Target, a response regulator from Sulfurimonas sp.: MDNGKTKNINELIKKAKNISILYAEDEKLLRERTASFFKKIFADVDVAVDGREALDKYMINKYDIVITDIEMPNMDGLELINNIRKLNKEQEIIINSAYTETEFRSEANKYNVTKYIRKPIEINEIIKILGEYIDKINLLSKKDNGR

Starting antibody Fv: VH: EVKLHQSGAELVNPGASVKISCKAPGYIFTISTLEWVKQRPGHGLEWIGEIFAKRGTTNYNEKFKDKATFTADTSSNTAYMQLSSLTSDDSAVYYCAKSPYSYWGQGTTVTVSS VL: DIELTQSPSSMYASLGERVTITCKASQDVSNHINWFQQKPGKSPKTLIYHTDLLEDGVPSRFSGSGSGQDYSLIISSLEFEDMGIYYCLQSYSKPQTFGGGTKLELK

Modelled complex:
């Protein structure tokens, strides 16, 4: 009997197999643990150690969702987001930060960031992100098909 | 508009040390990697190295590893470069810049008297 | 260390001309080339990040291109305020290194 969270989770995970993630995090242990978790859910997960590596990968590949820290060496997350917005104004971007820092959030809002999530990312947040993204794709698909 | 502010010009004796400061607005400082660059006539621009302010982690150009020392003071939002054992070859304009060079300081002229 | 060779070292151009400045790296730098403009007595001003990303507030007559070892800065129609010295920088490999500069003068 499929009447709740279990069926919806299974359907979401099945659709997640077509979703690609770019994940930028400079702290090695957190990056590796979170990336391992994402790889169990998403089809393609690329990681980056800073905003510089993230931008390099972004310019070569296409990603459904970009998840980035702010405080990273070489190129911080705000500079990364600014550069992504020069390339794609519609890109789904999620900031994942250890703090709720009003100054960073206000600055990030200038770039039309999708969501701001505290570290560490929990399973409930992943399910919510995936559900919201799938709903967005379904809306765009209806628009394209005239349905 | 974001600006990096460097300390003023220095006239120093050979063999002395000098400490150059680079101040940024608070939240910009804490998320920044700061680049240090040397400019001399006839030698162009040279990368000295960088410091990630949040963690104090540094990368030095091998050429400058025994010349320059970087520090950061998050309470004052100021990065520092100390140049030691000064010679006439150290006479230059020194810049700080926010990686990836989106903002530059105004430069600090160091003159080592002979 | 990666060596950057800029060409030409100096040039003269007329207002409205298309100007091209080149930067050749001793090895592949994977599009990690920045371009700067410097006026006498002033700090460098960043024009282009990552080969072709125009910095905020930089006029659209500036553009960049290239890949691998070969990169260019292009001014589509030269204006008087474009006079100065232009530098490239590679940030692919540390130590980061600068080109020798190109002095651009009005004809």
């Amino acid at each position: 009997m499929d009447n709740g969270k279990t069926k919806n989770i299974n359907e979401l995970i099945k659709k997640a197999k077509n979703i690609s993630i770019l994940y930028a995090e400079d702290e090695k242990l957190l990056r590796e643990r979170t990336a391992s978790f994402f790889k169990k859910i998403f089809a393609d997960v690329d990681v980056a150690v800073d905003g510089r590596e993230a931008l390099d990968k972004y310019m070569i590949n296409k990603y459904d969702i970009v998840i980035t820290d702010i405080e990273m060496p070489n190129m911080d997350g705000l500079e990364l987001i600014n550069n992504i917005r020069k390339l794609n104004k519609e890109q789904e971007i999620i900031i994942n930060s250890a703090y709720t820092e009003t100054e960073f959030r206000s600055e990030a809002n200038k770039y039309n960031v999708t969501k701001y999530i505290r570290k560490p990312i929990e399973i409930n947040e992943i399910i919510k992100i995936l559900g919201e993204y799938i709903d967005k794709i379904n809306l765009l698909s209806k628009k394209d098909n005239g349905r | 508009e974001v600006k990096l502010h460097q300390s003023g010009a220095e006239l120093v004796n050979p063999g002395a040390s000098v400490k150059i400061s680079c101040k940024a607005p608070g939240y910009i400082f804490t998320i920044s990697t700061l680049e240090w660059v040397k400019q001399r006539p006839g030698h162009g621009l040279e990368w000295i190295g960088e410091i990630f302010a949040k963690r104090g982690t540094t990368n030095y150009n091998e050429k400058f590893k025994d010349k320059a020392t970087f520090t950061a003071d998050t309470s004052s939002n100021t990065a520092y470069m100390q140049l030691s054992s000064l010679t006439s070859d150290d006479s230059a304009v020194y810049y700080c810049a926010k990686s990836p060079y989106s903002y530059w300081g105004q430069g600090t002229t160091v003159t080592v008297s002979s | 260390d990666i060596e950057l060779t800029q060409s030409p070292s100096s040039m003269y151009a007329s207002l409205g001309e298309r100007v091209t400045i080149t930067c050749k790296a001793s090895q592949d730098v994977s599009n990690h080339i920045n371009w700067f403009q410097q006026k006498p007595g002033k700090s460098p001003k960043t024009l282009i990040y990552h080969t072709d990303l125009l910095e905020d507030g930089v006029p659209s007559r500036f553009s960049g291109s290239g890949s691998g070892q070969d990169y260019s800065l292009i001014i589509s129609s030269l204006e008087f305020e474009d006079m100065g010295i232009y530098y490239c920088l590679q940030s692919y490999s540390k130590p980061q290194t600068f080109g020798g500069g190109t002095k651009l003068e009005l004809k």

The site spans target loops (D26, E27, D69–D76, Y99, K119) and helices (including R52–M59, L78–L87 and F104), mixing acidic and hydrophobic patches. Numbering is sequential along each chain. All structures and binding effects here are computed, and none has been tested experimentally. The baseline is the best design so far, initially the starting Fv.

## Trial 1

What does heavy-chain F52->P + S102->P do?

Prediction: The modelled interaction gets weaker. In the baseline, F52 in CDR-H2 rests against target M72 and P73, and S102 in CDR-H3 hydrogen-bonds to target E79. Proline offers neither an aromatic face nor a hydroxyl and restricts the backbone. The variant has no reliable pose, so these explanations are inferences.

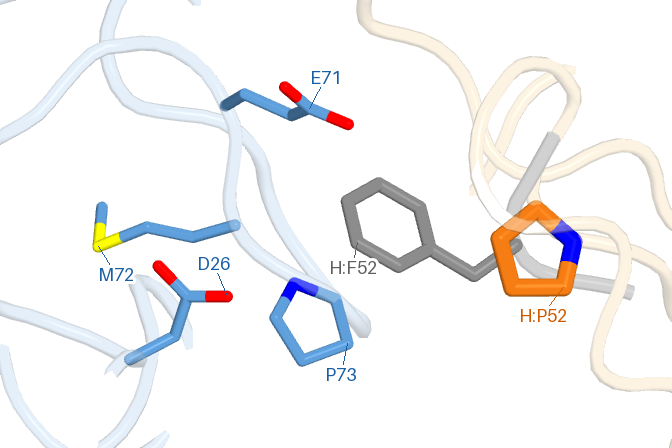
Heavy-chain F52->P near target E71, M72 and P73, with the old side chain gray, the new one orange and target residues blue. Here and below, any dashes link polar atoms that lie close in one sampled model; the text goes by what most predictions agree on, which may be fewer bonds.

## Trial 2

How does heavy-chain Y27->V + F52->L fare?

Prediction: The modelled interaction becomes much weaker. Y27 in CDR-H1 lies against target E103 and F104 and hydrogen-bonds to target E107. Valine lacks that reach, and leucine lacks the flat ring of F52. Either loss could matter, but the new pose is uncertain.

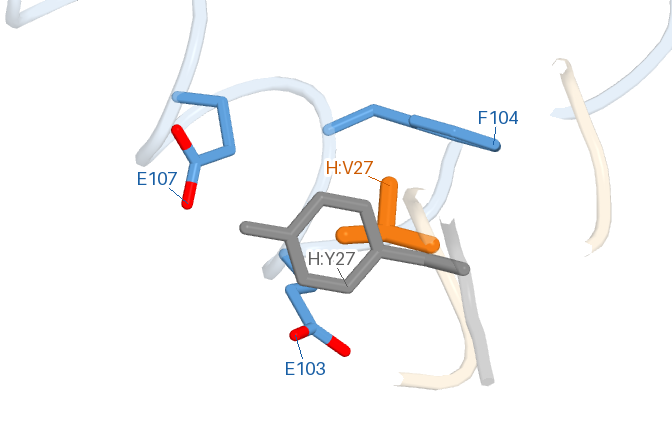
Heavy-chain Y27->V with target E103, F104 and E107.

## Trial 3

What follows from heavy-chain F52->L + light-chain D56->S?

Prediction: The modelled interaction weakens sharply, leaving no dependable pose. Light-chain D56 in CDR-L2 only grazes target N82 and K86, though serine removes a charge that could attract that lysine. Every F52 replacement so far accompanies a decline, suggesting that its ring matters, although none is made alone.

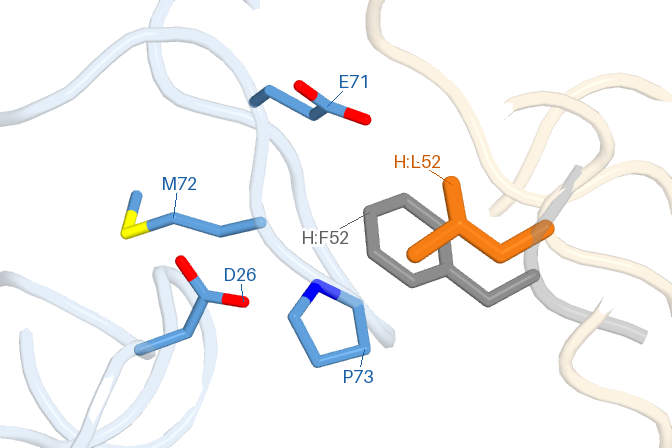
Heavy-chain F52->L near target E71, M72 and P73.

## Trial 4

What happens with heavy-chain T33->L + light-chain S91->P?

Prediction: The result is a much weaker modelled interaction. T33 in CDR-H1 hydrogen-bonds to the backbone of target N74, which a leucine side chain cannot do. S91 in CDR-L3 bonds to target R52 through its own backbone, which proline may distort. No trustworthy pose confirms either explanation.

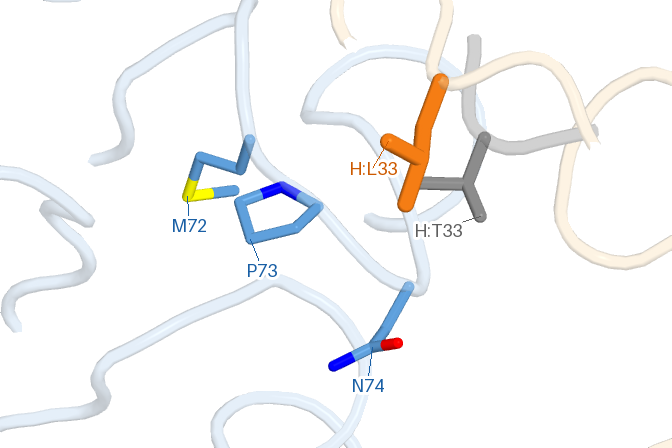
Heavy-chain T33->L with target M72, P73 and N74.

## Trial 5

How does heavy-chain T33->S + light-chain D56->L compare?

Prediction: The modelled interaction is far weaker, and its geometry unresolved. Serine keeps a hydroxyl for target N74 but lacks the methyl that may orient it. Leucine removes the negative charge near target K86. Their effects cannot be separated.

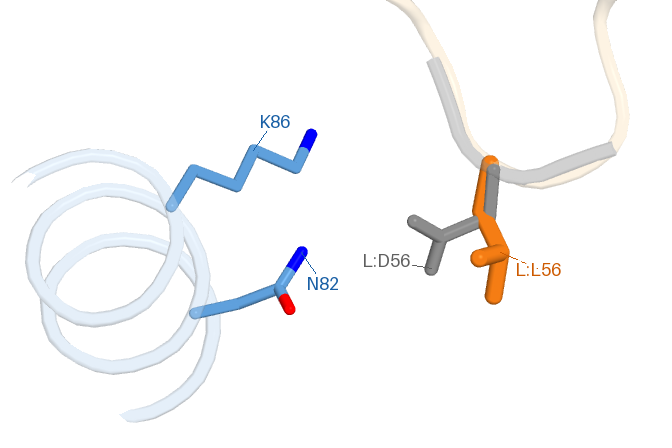
Light-chain D56->L laid onto the earlier design's pose, beside target N82 and K86.

## Trial 6

What comes of heavy-chain Y27->T + I31->V?

Prediction: The modelled interaction weakens greatly. I31 in CDR-H1 nestles among target I70, E71, D76, L78 and F104. Shortening both it and Y27 plausibly leaves this partly hydrophobic patch underfilled, though the variant cannot be placed with confidence.

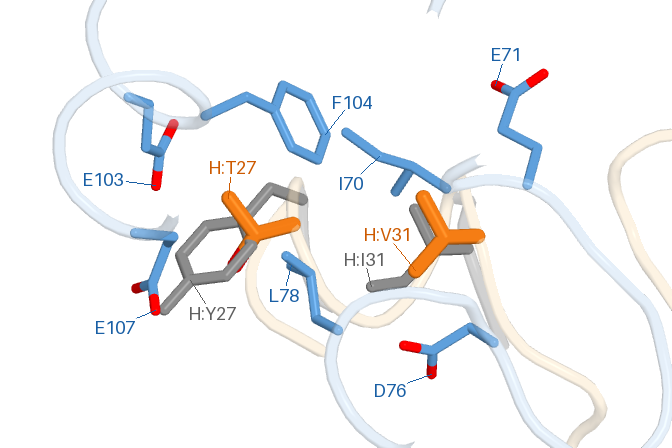
Heavy-chain Y27->T + I31->V with target I70, L78, F104 and neighbours.

## Trial 7

What does heavy-chain S102->D + light-chain D56->F do?

Prediction: A far weaker modelled interaction results, without a reliable pose. Aspartate replaces a hydrogen-bond partner of target E79 with a like charge, inviting repulsion. Phenylalanine, like the earlier serine and leucine, offers target K86 no opposite charge.

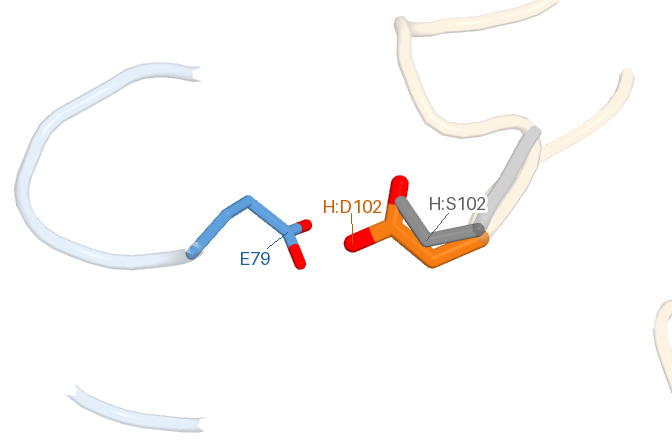
Heavy-chain S102->D laid onto the earlier design's pose, beside target E79.

## Trial 8

How does light-chain E55->A + Y92->D fare?

Prediction: The modelled interaction gets stronger, and this becomes the baseline. Before and after, position 55 in CDR-L2 only brushes target K86, as does position 92 in CDR-L3 with target R52. Nearby, light-chain D56 gains a salt bridge to target K86, while light-chain Y49 loses its packing on target M75. Removing the adjacent glutamate may free D56 to pair, and D92 may attract the arginine from a distance.

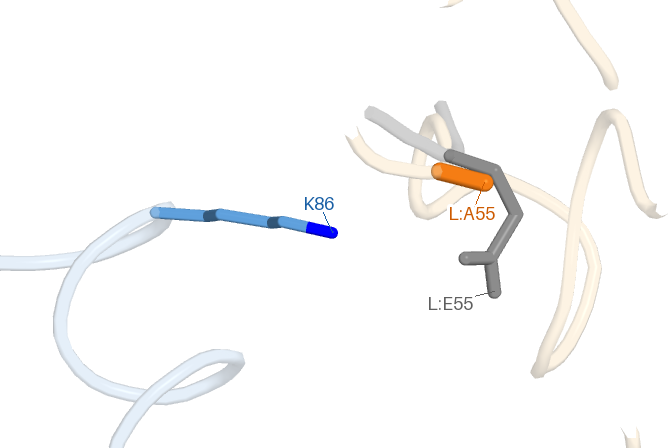
Light-chain E55->A near target K86.

## Trial 9

What follows from heavy-chain F29->I + light-chain N31->K?

Prediction: The modelled interaction strengthens, and both substitutions are kept. Neither position, in CDR-H1 and CDR-L1 respectively, steadily contacts the target before or after. However, heavy-chain I31 gains a backbone-to-backbone hydrogen bond with target M72, and heavy-chain S32 bonds to the backbones of target M72 and D76. Packing is lost between heavy-chain Y27 and target E103, and between heavy-chain I31 and target L78. CDR-H1 may be settling differently, but neither substitution can take sole credit.

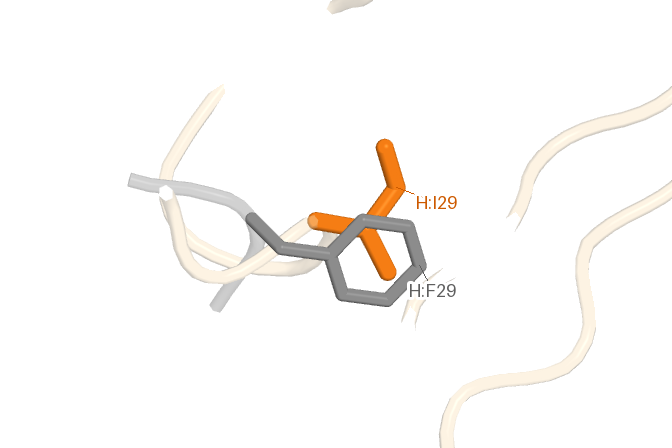
Heavy-chain F29->I, with no target residue close enough to draw.

## Trial 10

What happens with light-chain D52->R?

Prediction: This gives a stronger modelled interaction and a new baseline. The aspartate in CDR-L2 scarcely reaches target M59, whereas arginine packs against it. The longer side chain probably supplies useful nonpolar contact. Its charge may also suit the acidic site, though no new salt bridge appears.

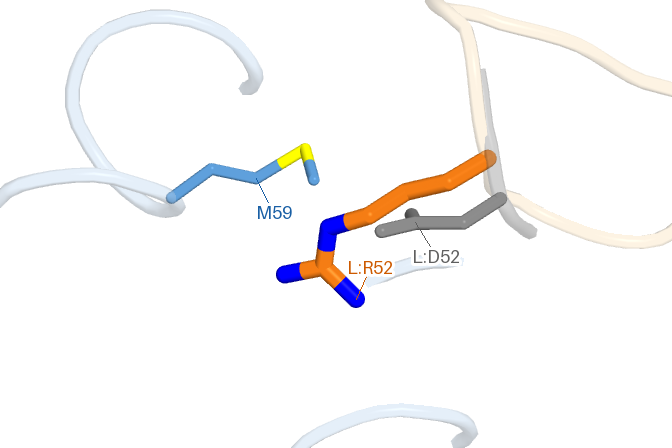
Light-chain D52->R with target M59.

## Trial 11

How does heavy-chain T30->K + light-chain L53->I compare?

Prediction: The modelled interaction is weaker. T30 in CDR-H1 hydrogen-bonds to target E71 and Y99, while lysine engages only Y99. Isoleucine in CDR-L2 keeps target L55, M59 and N83 but trades L87 for K86. Heavy-chain I31 and S32 lose their bonds to the target M72 backbone, which may outweigh new salt bridges from heavy-chain K54 and R55 to target E27.

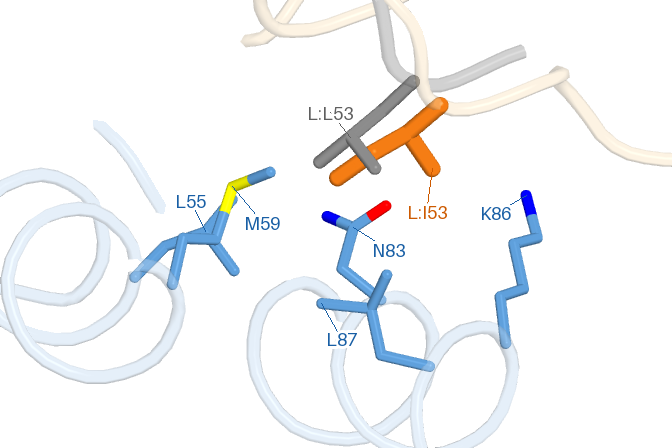
Light-chain L53->I with target L55, M59, N83, K86 and L87.

## Trial 12

What comes of heavy-chain I31->M + S32->L?

Prediction: The modelled interaction gets much weaker. Methionine keeps target I70 and L78 and reaches F104, but loses D76 and the backbone bond to M72. Leucine gives up serine's bond to target M72 and its contact with D76, finding no stable replacement. Added hydrophobic bulk apparently cannot substitute for this close polar fit.

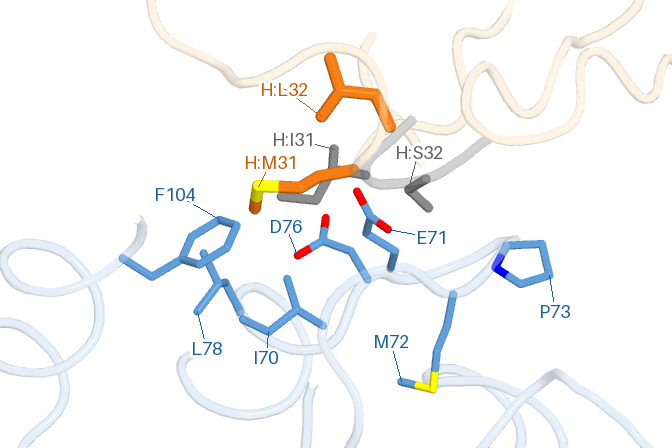
Heavy-chain I31->M + S32->L with target I70, M72, D76, L78 and F104.

## Trial 13

What does heavy-chain T33->R + light-chain R52->Y do?

Prediction: The modelled interaction weakens markedly. Heavy-chain R33 still hydrogen-bonds to target N74 and adds packing and a backbone bond with P73. Tyrosine still touches target M59, but light-chain H50 loses that residue, and light-chain L53 loses target N83. The bulky replacements may shift the fit, though the contacts do not readily explain so large a decline.

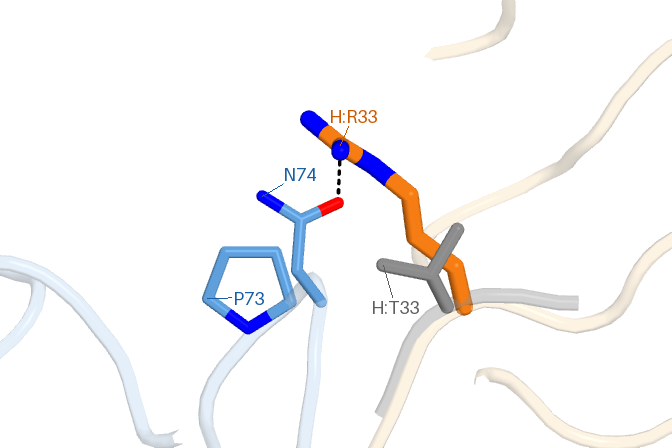
Heavy-chain T33->R with target P73 and N74.

## Trial 14

How does heavy-chain T30->N + K54->T fare?

Prediction: A weaker modelled interaction results. Asparagine touches target Y99 but loses both of threonine's hydrogen bonds. T54 in CDR-H2 stays against target E71 and removes a like charge near target K119. Heavy-chain S32 gains a bond to target D76 but loses the one to M72, and heavy-chain P100 leaves target M75. These losses seem to outweigh any electrostatic relief.

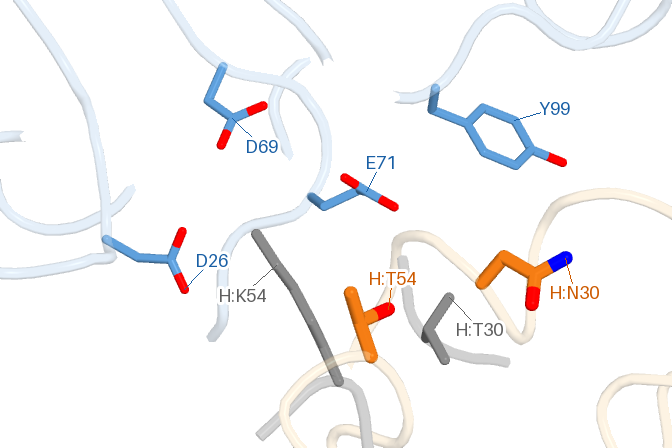
Heavy-chain T30->N + K54->T near target D26, E71 and Y99.

## What the predictions favor

The best design comes from trial 10 and carries heavy-chain F29->I with light-chain N31->K + D52->R + E55->A + Y92->D. Its modelled interaction is much stronger than the starting design's, with a confidently predicted interface.

Its sequence: VH: EVKLHQSGAELVNPGASVKISCKAPGYIITISTLEWVKQRPGHGLEWIGEIFAKRGTTNYNEKFKDKATFTADTSSNTAYMQLSSLTSDDSAVYYCAKSPYSYWGQGTTVTVSS VL: DIELTQSPSSMYASLGERVTITCKASQDVSKHINWFQQKPGKSPKTLIYHTRLLADGVPSRFSGSGSGQDYSLIISSLEFEDMGIYYCLQSDSKPQTFGGGTKLELK

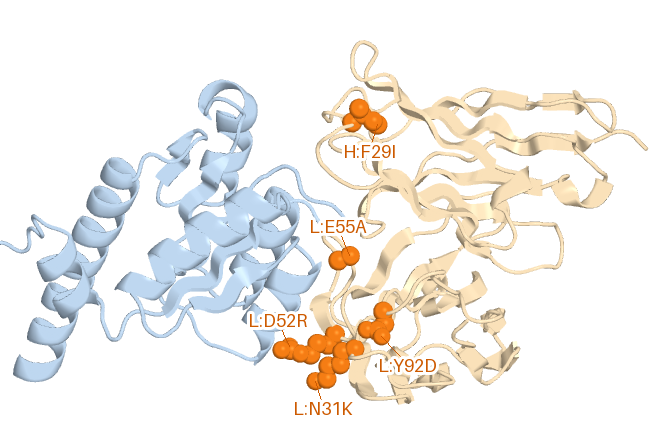
The final complex, with the target pale blue, the binder pale orange and side chains that differ from the start as orange spheres.

On the heavy chain, the predictions favor small hydroxyl residues at T30, S32 and T33 for hydrogen bonds along target E71–N74, with I31 against target I70 and L78 and aromatic F52 on target M72 and P73. Heavy-chain R55 supplies positive charge for target D26, and K98 for target D76 and E79, while S99 and P100 fit against target N74, M75 and E79.

On the light chain, they favor H32 and H50 bonding to target D56, long R52 and hydrophobic L53 against target M59, and acidic D56 facing target K86.

They disfavor bulk at heavy-chain 32 and 33, shrinking heavy-chain Y27, I31 or F52, an acid beside target E79, and proline at the contact positions where it is tried. Most of these cautions rest on paired substitutions. The predicted gains come from changing residues at the margins while preserving the central contacts.